The target is a bacterial cysteine hydrolase.

Target sequence: MSTALILIDIQNDYFPNGKMELSNPITAAENAGKLLEWFRQKQGHIFHVQHISLQEGAGFFLPNTEGVKINESVLPLEHENIIIKHRPNSFFKTELESKLRENGITKLVICGMMTHMCIDATVRAAKDLGFECTLIEDACATRDLSYQEKKVPADHVHYAFISALNGIYANVVSTEDFLQQTGF

Starting minibinder sequence: MIEEIKEELKEITQEIRALARQILAIRQYNGERKTEPSEEEKAERERLREEIRFLSREYRRLLDELRELQNQ

Predicted complex (target, then binder):
């Protein structure tokens, strides 16, 4: 099987009572859980990416906190790969590329958080590294952004980045459309 | 044999997801009410996590058996 599921940063600080709660993180996590179940039933390749913030003054994903833990909706099983990262790009100074190549992976199914940051960075890097990317848009979440008092609601942030990635960088689909396909 | 193991793996993945969704429901409930989880809710989350860990070990055992049979 040449396809792997990549779950990015689905971690407790993005959920209720976390340090960086997103817009509708639970809906995205439920969809990621459906993808995860599908890949498990097919004995497919699964990679969990976990962000740990090491820089001074970081406000979330701090080491040894409840917030840094992968959310229970997508709790890794003992045999599944966990890739630790410290930057938005999941490939930067991690084992992700080598482990994907080692397993003969050429196609990635990507979901997780945040749409505008780690998802954006990782999808662009994956395409540049030669992977074919499918991005599951309703299994991704983000938050409101602002620039100099100009506010952008989370859903506008999300679809702006999804639209920018669709085509050149990834084939963007919904969870339902992905699960109705065969042969992944 | 192989098909029976695949069906057992499927059943385990379904149960794991059901347990995970129960934990997520507790988080959603607290988030909607803007409350911290109660001690009872914390204990229930831990019980559900323990059940998932048990199923994860069963999954691994069956997966190893499946891989072995497929390589014969």
């Amino acid at each position: 099987m040449s396809t792997a599921l990549i779950l990015i940063d689905i971690q407790n600080d993005y959920f209720p009572n976390g340090k960086m709660e997103l817009s509708n993180p639970i809906t995205a996590a439920e969809n990621a859980g459906k993808l995860l179940e599908w890949f498990r039933q097919k004995q497919g390749h699964i990679f969990h990416v976990q962000h740990i913030s090491l820089q001074e003054g970081a406000g979330f994903f701090l080491p040894n906190t409840e917030g840094v833990k992968i959310n229970e909706s997508v709790l890794p099983l003992e045999h599944e790969n966990i890739i630790i990262k410290h930057r938005p790009n999941s490939f930067f100074k991690t084992e992700l590329e080598s482990k994907l190549r080692e397993n003969g992976i050429t196609k990635l199914v990507i979901c997780g958080m945040m749409t505008h940051m780690c998802i954006d960075a990782t999808v662009r890097a994956a395409k540049d590294l030669g992977f074919e990317c499918t991005l599951i848009e309703d299994a991704c979440a983000t938050r409101d952004l602002s620039y100099q008092e100009k506010k952008v609601p989370a859903d506008h942030v999300h679809y702006a980045f999804i639209s920018a990635l669709n085509g050149i960088y990834a084939n963007v689909v919904s969870t339902e459309d992905f699960l109705q396909q065969t042969g992944f | 044999m192989i098909e029976e193991i695949k069906e057992e793996l499927k059943e385990i993945t379904q149960e794991i997801r059901a347990l995970a969704r129960q934990i997520l429901a507790i988080r959603q409930y607290n988030g909607e009410r803007k409350t911290e989880p109660s001690e009872e809710e914390k204990a229930e989350r831990e019980r559900l996590r323990e059940e998932i860990r048990f199923l994860s070990r069963e999954y691994r055992r069956l997966l190893d058996e499946l891989r072995e049979l497929q390589n014969q």

The structures and binding effects described here, however plausible, are computed predictions and have not been measured.

## Round 1: Arg49Thr and Ser56Met

Both mutations lie in the binder's second helix. Arg49 forms salt bridges with target Glu66 and Glu72, while Ser56 rests against target Leu77 and hydrogen-bonds to the backbone of Glu78. Introduced into the starting sequence, the pair produces a large loss in predicted binding.

The variant has no reliable placement on the target. Either the missing salt bridges or a bulky methionine in a serine's space could be responsible, and the starting design remains the parent sequence.

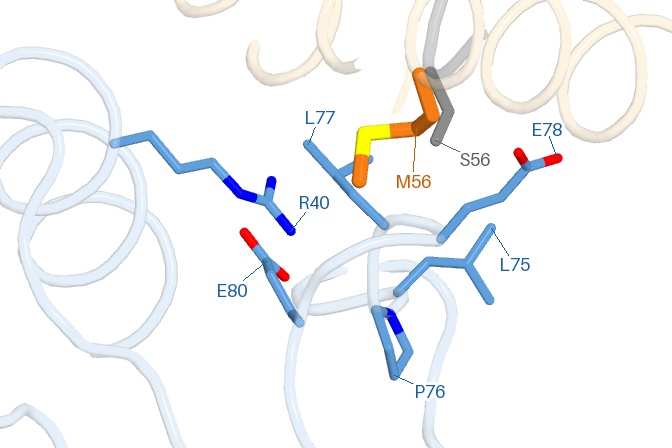
Ser56Met near target Leu77 and Glu78, with the variant laid onto the earlier pose (old side chain gray, new one orange, target residues blue). In every panel, a dashed line is a polar contact in that particular model; the text counts only contacts that most of the models share.

## Round 2: Glu36Ser and Arg60Lys

Binder Glu36, in the loop between the helices, only grazes target Asn17; Arg60, in the second helix, pairs with target Glu78. Once Glu36Ser and Arg60Lys are adopted, the binder is predicted to bind more tightly.

Ser36 still grazes Asn17, Lys60 gives up the salt bridge, and binder Leu9 leaves target Gln43. These contacts do not explain the gain, and neither mutation can be credited alone. Both enter the parent sequence.

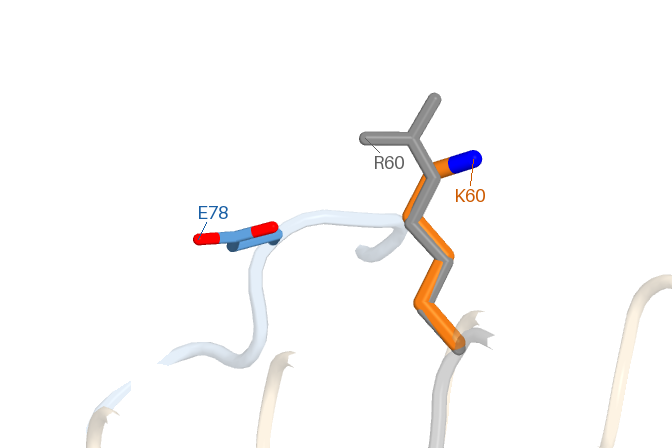
Arg60Lys beside target Glu78.

## Round 3: Arg21Gln and Leu24His

In the first helix, Arg21 forms a salt bridge with target Glu30, and Leu24 lies against target Phe15, Ile26, Glu30 and Ser73. The binder is altered by Arg21Gln and Leu24His. Its predicted grip is thereby greatly loosened.

Gln21 makes no lasting contact. His24 hydrogen-bonds to the backbone of Ile26 but loses Phe15. A polar ring may suit this partly hydrophobic patch poorly, although the lost salt bridge could matter as much. Both mutations are discarded.

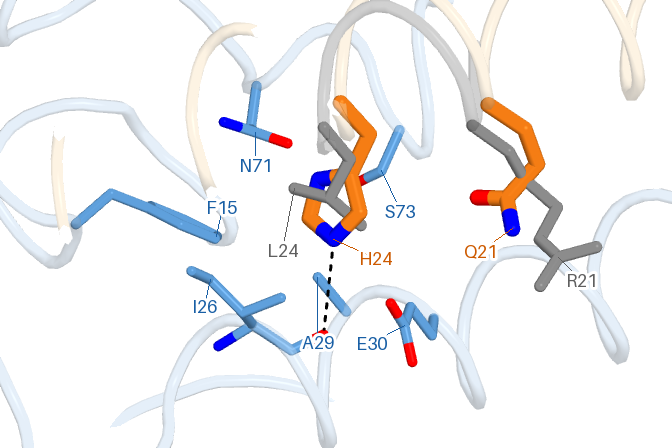
Leu24His and Arg21Gln, with target Phe15, Ile26, Glu30 and Ser73.

## Round 4: Arg49Thr

Binder Arg49, which bridges to target Glu66 and Glu72, is now replaced on its own. With Arg49Thr in place, predicted binding rises.

Thr49 only brushes target Glu72 and Leu75, but the first helix adjusts: Leu9 regains target Gln43, Arg17 hydrogen-bonds to the backbone of Glu30, and Thr13 trades its hydrogen bond to Gln41 for packing on Glu37. The smaller side chain may let the binder settle more favorably. The mutation is kept, and Ser56Met becomes the likelier cause of the loss in round 1.

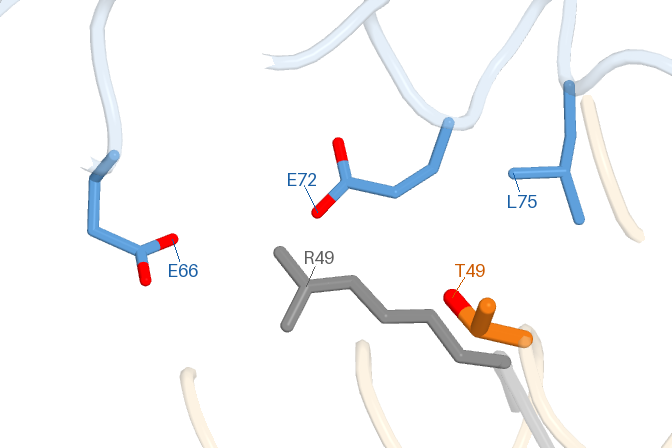
Arg49Thr near target Glu66, Glu72 and Leu75.

## Round 5: Leu24Met

Binder Leu24 now contacts target Ile26, Ala29, Glu30 and Ser73. Introduced into the parent sequence, Leu24Met produces essentially no net change in predicted binding.

Met24 keeps Ser73 and turns toward target Phe15 and Asn71. A flexible hydrophobic chain apparently exchanges one part of the patch for another without advantage, and leucine is retained.

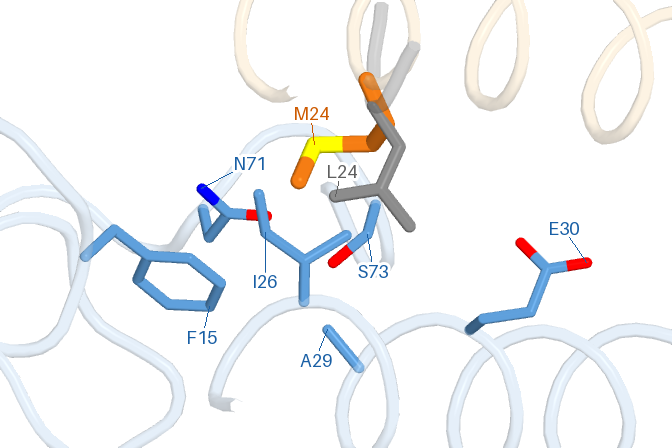
Leu24Met among target Phe15, Ile26, Ala29, Glu30, Asn71 and Ser73.

## Round 6: Ser56Tyr and Arg67Ser

Binder Ser56 sits against target Leu77 and the Glu78 backbone, while Arg67, late in the second helix, lightly touches target Gln43. Once Ser56Tyr and Arg67Ser are adopted, the binder is expected to bind far more loosely.

No dependable complex emerges. Both larger residues tried at position 56 accompany this result, suggesting little room beside the target's loop, though neither is tested alone. The parent sequence stands.

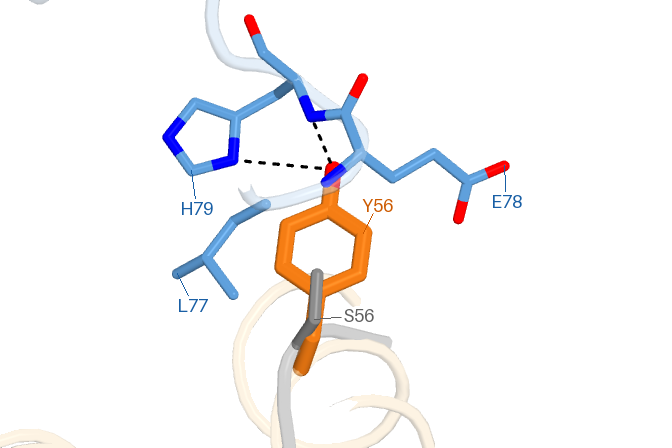
Ser56Tyr beside target Leu77, Glu78 and His79.

## Round 7: Gln14Tyr and Thr49Phe

Gln14, in the first helix, skims target Glu37 and Gln41, and binder Thr49 skims target Glu72 and Leu75. The binder is altered by Gln14Tyr and Thr49Phe. Its modelled grip is thereby loosened.

Tyr14 packs against Glu37 and Gln41, and Phe49 against Leu75, but binder Thr13, Ala20 and Arg21 lose packing on target Glu37, Ser73 and Glu30, respectively. One or both rings may displace the first helix, and neither is kept.

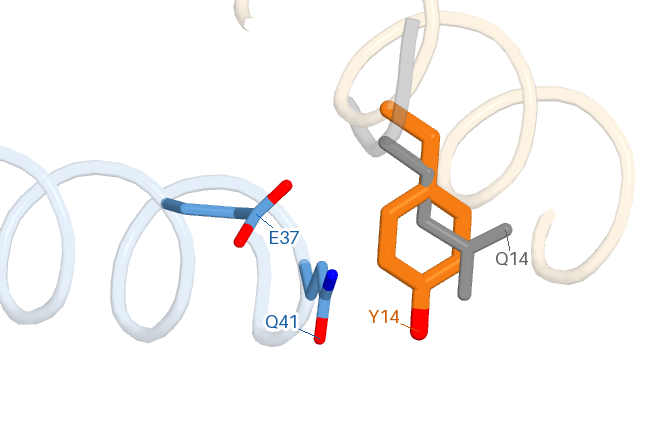
Gln14Tyr beside target Glu37 and Gln41.

## Round 8: Arg17Tyr

Arg17, midway along the first helix, lies across target Gly33, Lys34 and Glu37, and engages Glu30 through a salt bridge and a backbone hydrogen bond. With Arg17Tyr in place, predicted binding stays about level.

Tyr17 preserves the packing but not the polar bonds, which suggests that covering this stretch of target helix matters more than charge. Arginine remains in the parent sequence.

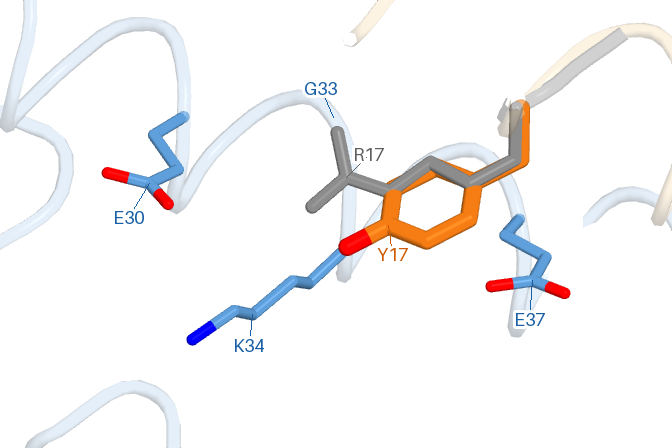
Arg17Tyr with target Glu30, Gly33, Lys34 and Glu37.

## Round 9: Arg57Glu

Arg57, in the second helix, makes only glancing contact with target Glu78. Introduced into the parent sequence, Arg57Glu produces a large loss in predicted binding.

The variant cannot be placed with confidence. The new carboxylate probably repels Glu78, since charge acts beyond direct contact. The mutation is discarded.

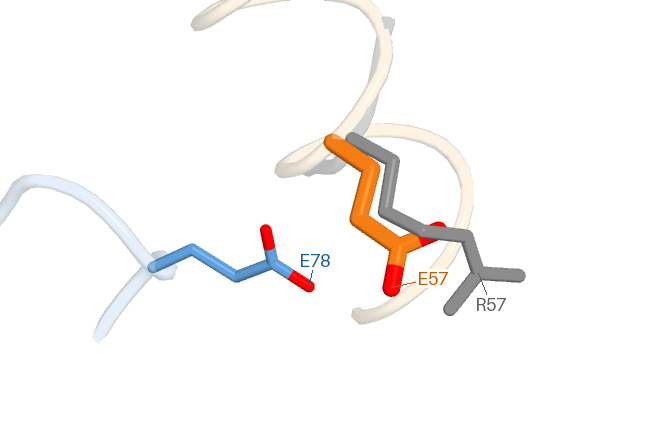
Arg57Glu near target Glu78, with the variant laid onto the earlier pose.

## Round 10: Arg57Val and Leu63Thr

Binder Arg57 borders target Glu78, and Leu63, further along the same helix, nestles against target Gln43 and His79. Once Arg57Val and Leu63Thr are adopted, the binder is predicted to bind more loosely.

Val57 stays marginal, while the shorter Thr63 loses His79 and scarcely reaches Gln43. Lost packing or lost charge could account for the decline, and neither mutation is kept. The milder loss than with Arg57Glu is consistent with repulsion in that variant.

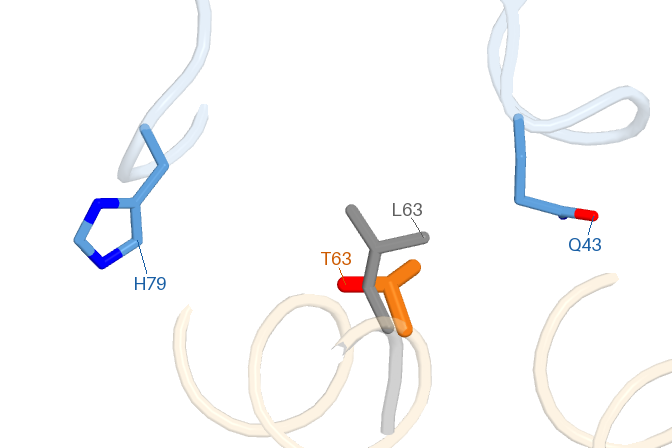
Leu63Thr beside target Gln43 and His79.

## Round 11: Leu24Phe

Leu24 occupies the patch formed by target Ile26, Ala29, Glu30 and Ser73. The binder is altered by Leu24Phe. Its predicted grip is thereby much weakened.

No convincing bound arrangement is found. Taken with the methionine and histidine variants, this suggests that the site accepts an aliphatic chain but not a rigid ring. Leucine stays.

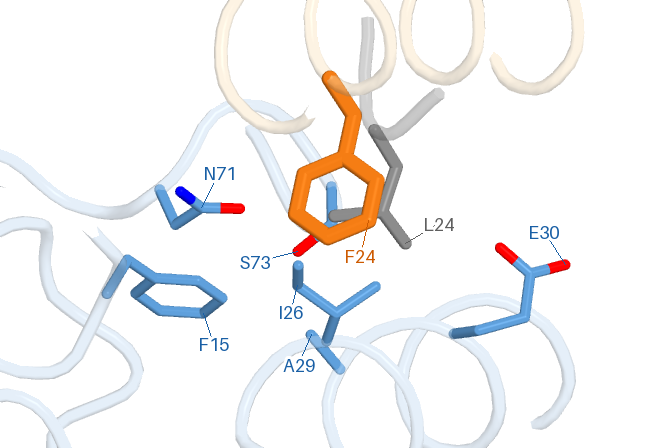
Leu24Phe among target Phe15, Ile26, Ala29, Glu30 and Ser73.

## Round 12: Gln14Asn and Arg67Met

Binder Gln14 lightly touches target Glu37 and Gln41, as binder Arg67 does target Gln43. With Gln14Asn and Arg67Met in place, predicted binding falls sharply.

Asn14 loses touch with the target, and Met67 remains peripheral. Binder Leu9 and Thr13 also come away from target Gln43 and Arg40. Asparagine's weaker helix preference may contribute, but the contacts do not single out a cause. Both mutations are dropped.

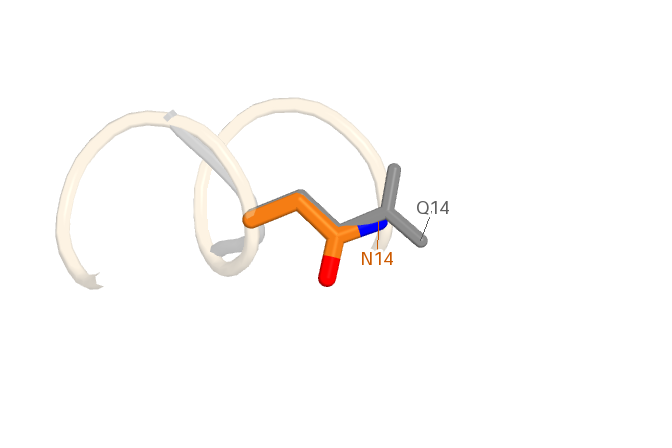
Gln14Asn, with the old binder laid onto the new pose and no target residue close enough to draw.

## Round 13: Thr13Tyr and Gln14His

In the first helix, Thr13 fits against target Glu37, Arg40 and Gln41, with Gln14 at the rim. Introduced into the parent sequence, Thr13Tyr and Gln14His produce a large loss in computed binding.

Tyr13 loses Gln41, His14 makes no stable contact, and binder Arg17 loses both its salt bridge to target Glu30 and its packing on Lys34. The added bulk may pry the helix from the target, though its effect cannot be assigned to either residue. The parent sequence is unchanged.

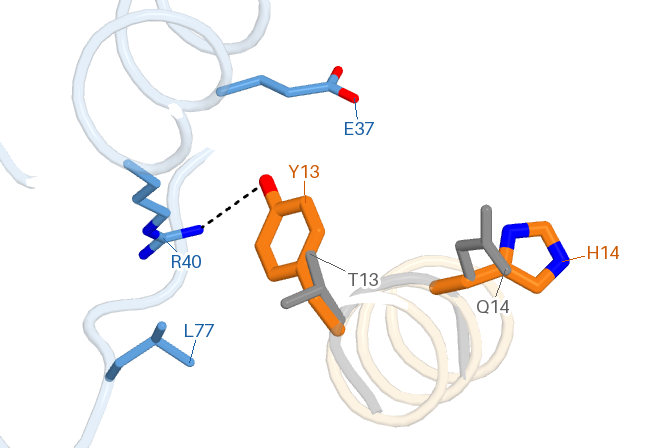
Thr13Tyr and Gln14His near target Glu37, Arg40 and Leu77, with the old binder laid onto the new pose.

## Round 14: Lys10Ala and Arg27Trp

Toward opposite ends of the first helix, Lys10 leans on target Gln41, and Arg27 hydrogen-bonds to target Asn12 and pairs with Glu72. Once Lys10Ala and Arg27Trp are adopted, the binder is predicted to bind more tightly.

Trp27 packs against target Asn12, Phe15 and Asn71 and hydrogen-bonds to Glu72, while the backbone of Ala10 hydrogen-bonds to Gln41. The indole plausibly suits this site by combining a broad nonpolar face with a hydrogen-bond donor, although the gain belongs to the pair. Both are carried forward.

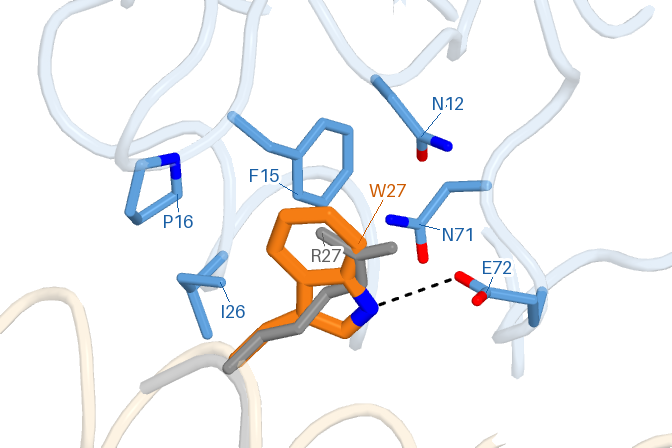
Arg27Trp among target Asn12, Phe15, Asn71 and Glu72.

## Round 15: Gln14Glu

Gln14 still skirts target Glu37 and Gln41. The binder is altered by Gln14Glu. Its predicted grip is thereby left much as it was.

Glu14 makes the same faint contacts, so this rim position seems to tolerate a negative charge on a chain of similar shape. Glutamine is retained.

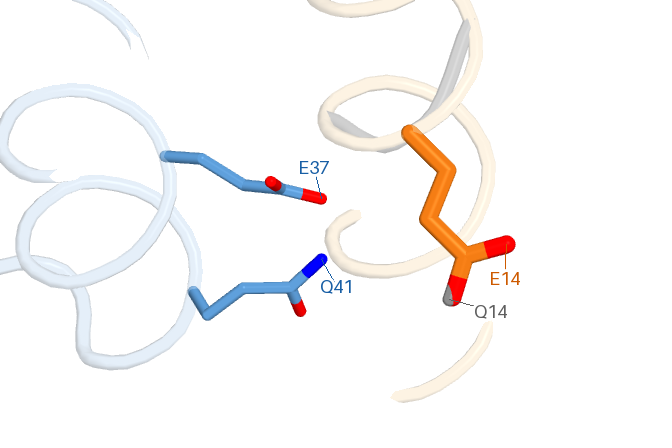
Gln14Glu beside target Glu37 and Gln41.

## What the predictions favor

The best design comes from round 14 and carries Lys10Ala, Arg27Trp, Glu36Ser, Arg49Thr and Arg60Lys. Its interface is modelled with confidence, and it is predicted to bind far better than the starting design.

Final sequence: MIEEIKEELAEITQEIRALARQILAIWQYNGERKTSPSEEEKAERERLTEEIRFLSREYKRLLDELRELQNQ

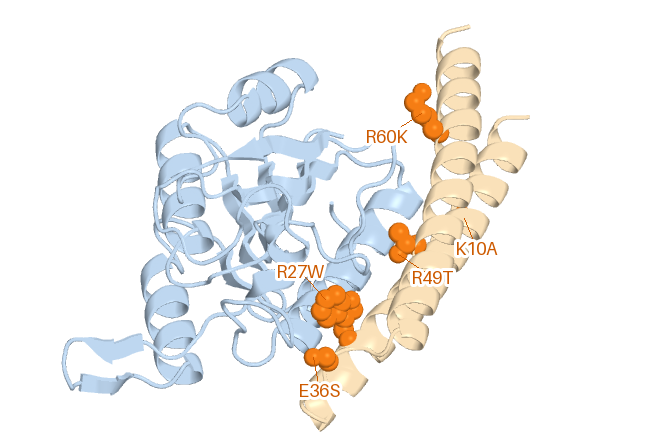
The final complex, with the target pale blue, the binder pale orange and side chains that differ from the start as orange spheres.

Along the binder's first helix, the predictions favor compact residues at positions 10 and 13, facing target Gln41, and a large side chain at 17, covering target Gly33, Lys34 and Glu37. Position 24 suits leucine or methionine. Tryptophan at 27, tested only together with Ala10, reaches the site around target Phe15, and Arg21 pairs with target Glu30.

Along the second helix, they favor threonine over arginine at 49, a small serine at 56 against target Leu77 and Glu78, and positive residues at 57 and 60 near Glu78. Tyr59 and Leu63 pack against target His79, with Leu63 also reaching Gln43.

The clearest things to avoid are phenylalanine at 24 and glutamate at 57. Paired mutations also caution against bulk at 13 and 56, rings at 14 and 49, shortening Leu63 and replacing Arg67. Overall, the predictions appear to reward close steric fit more consistently than the preservation of any particular salt bridge.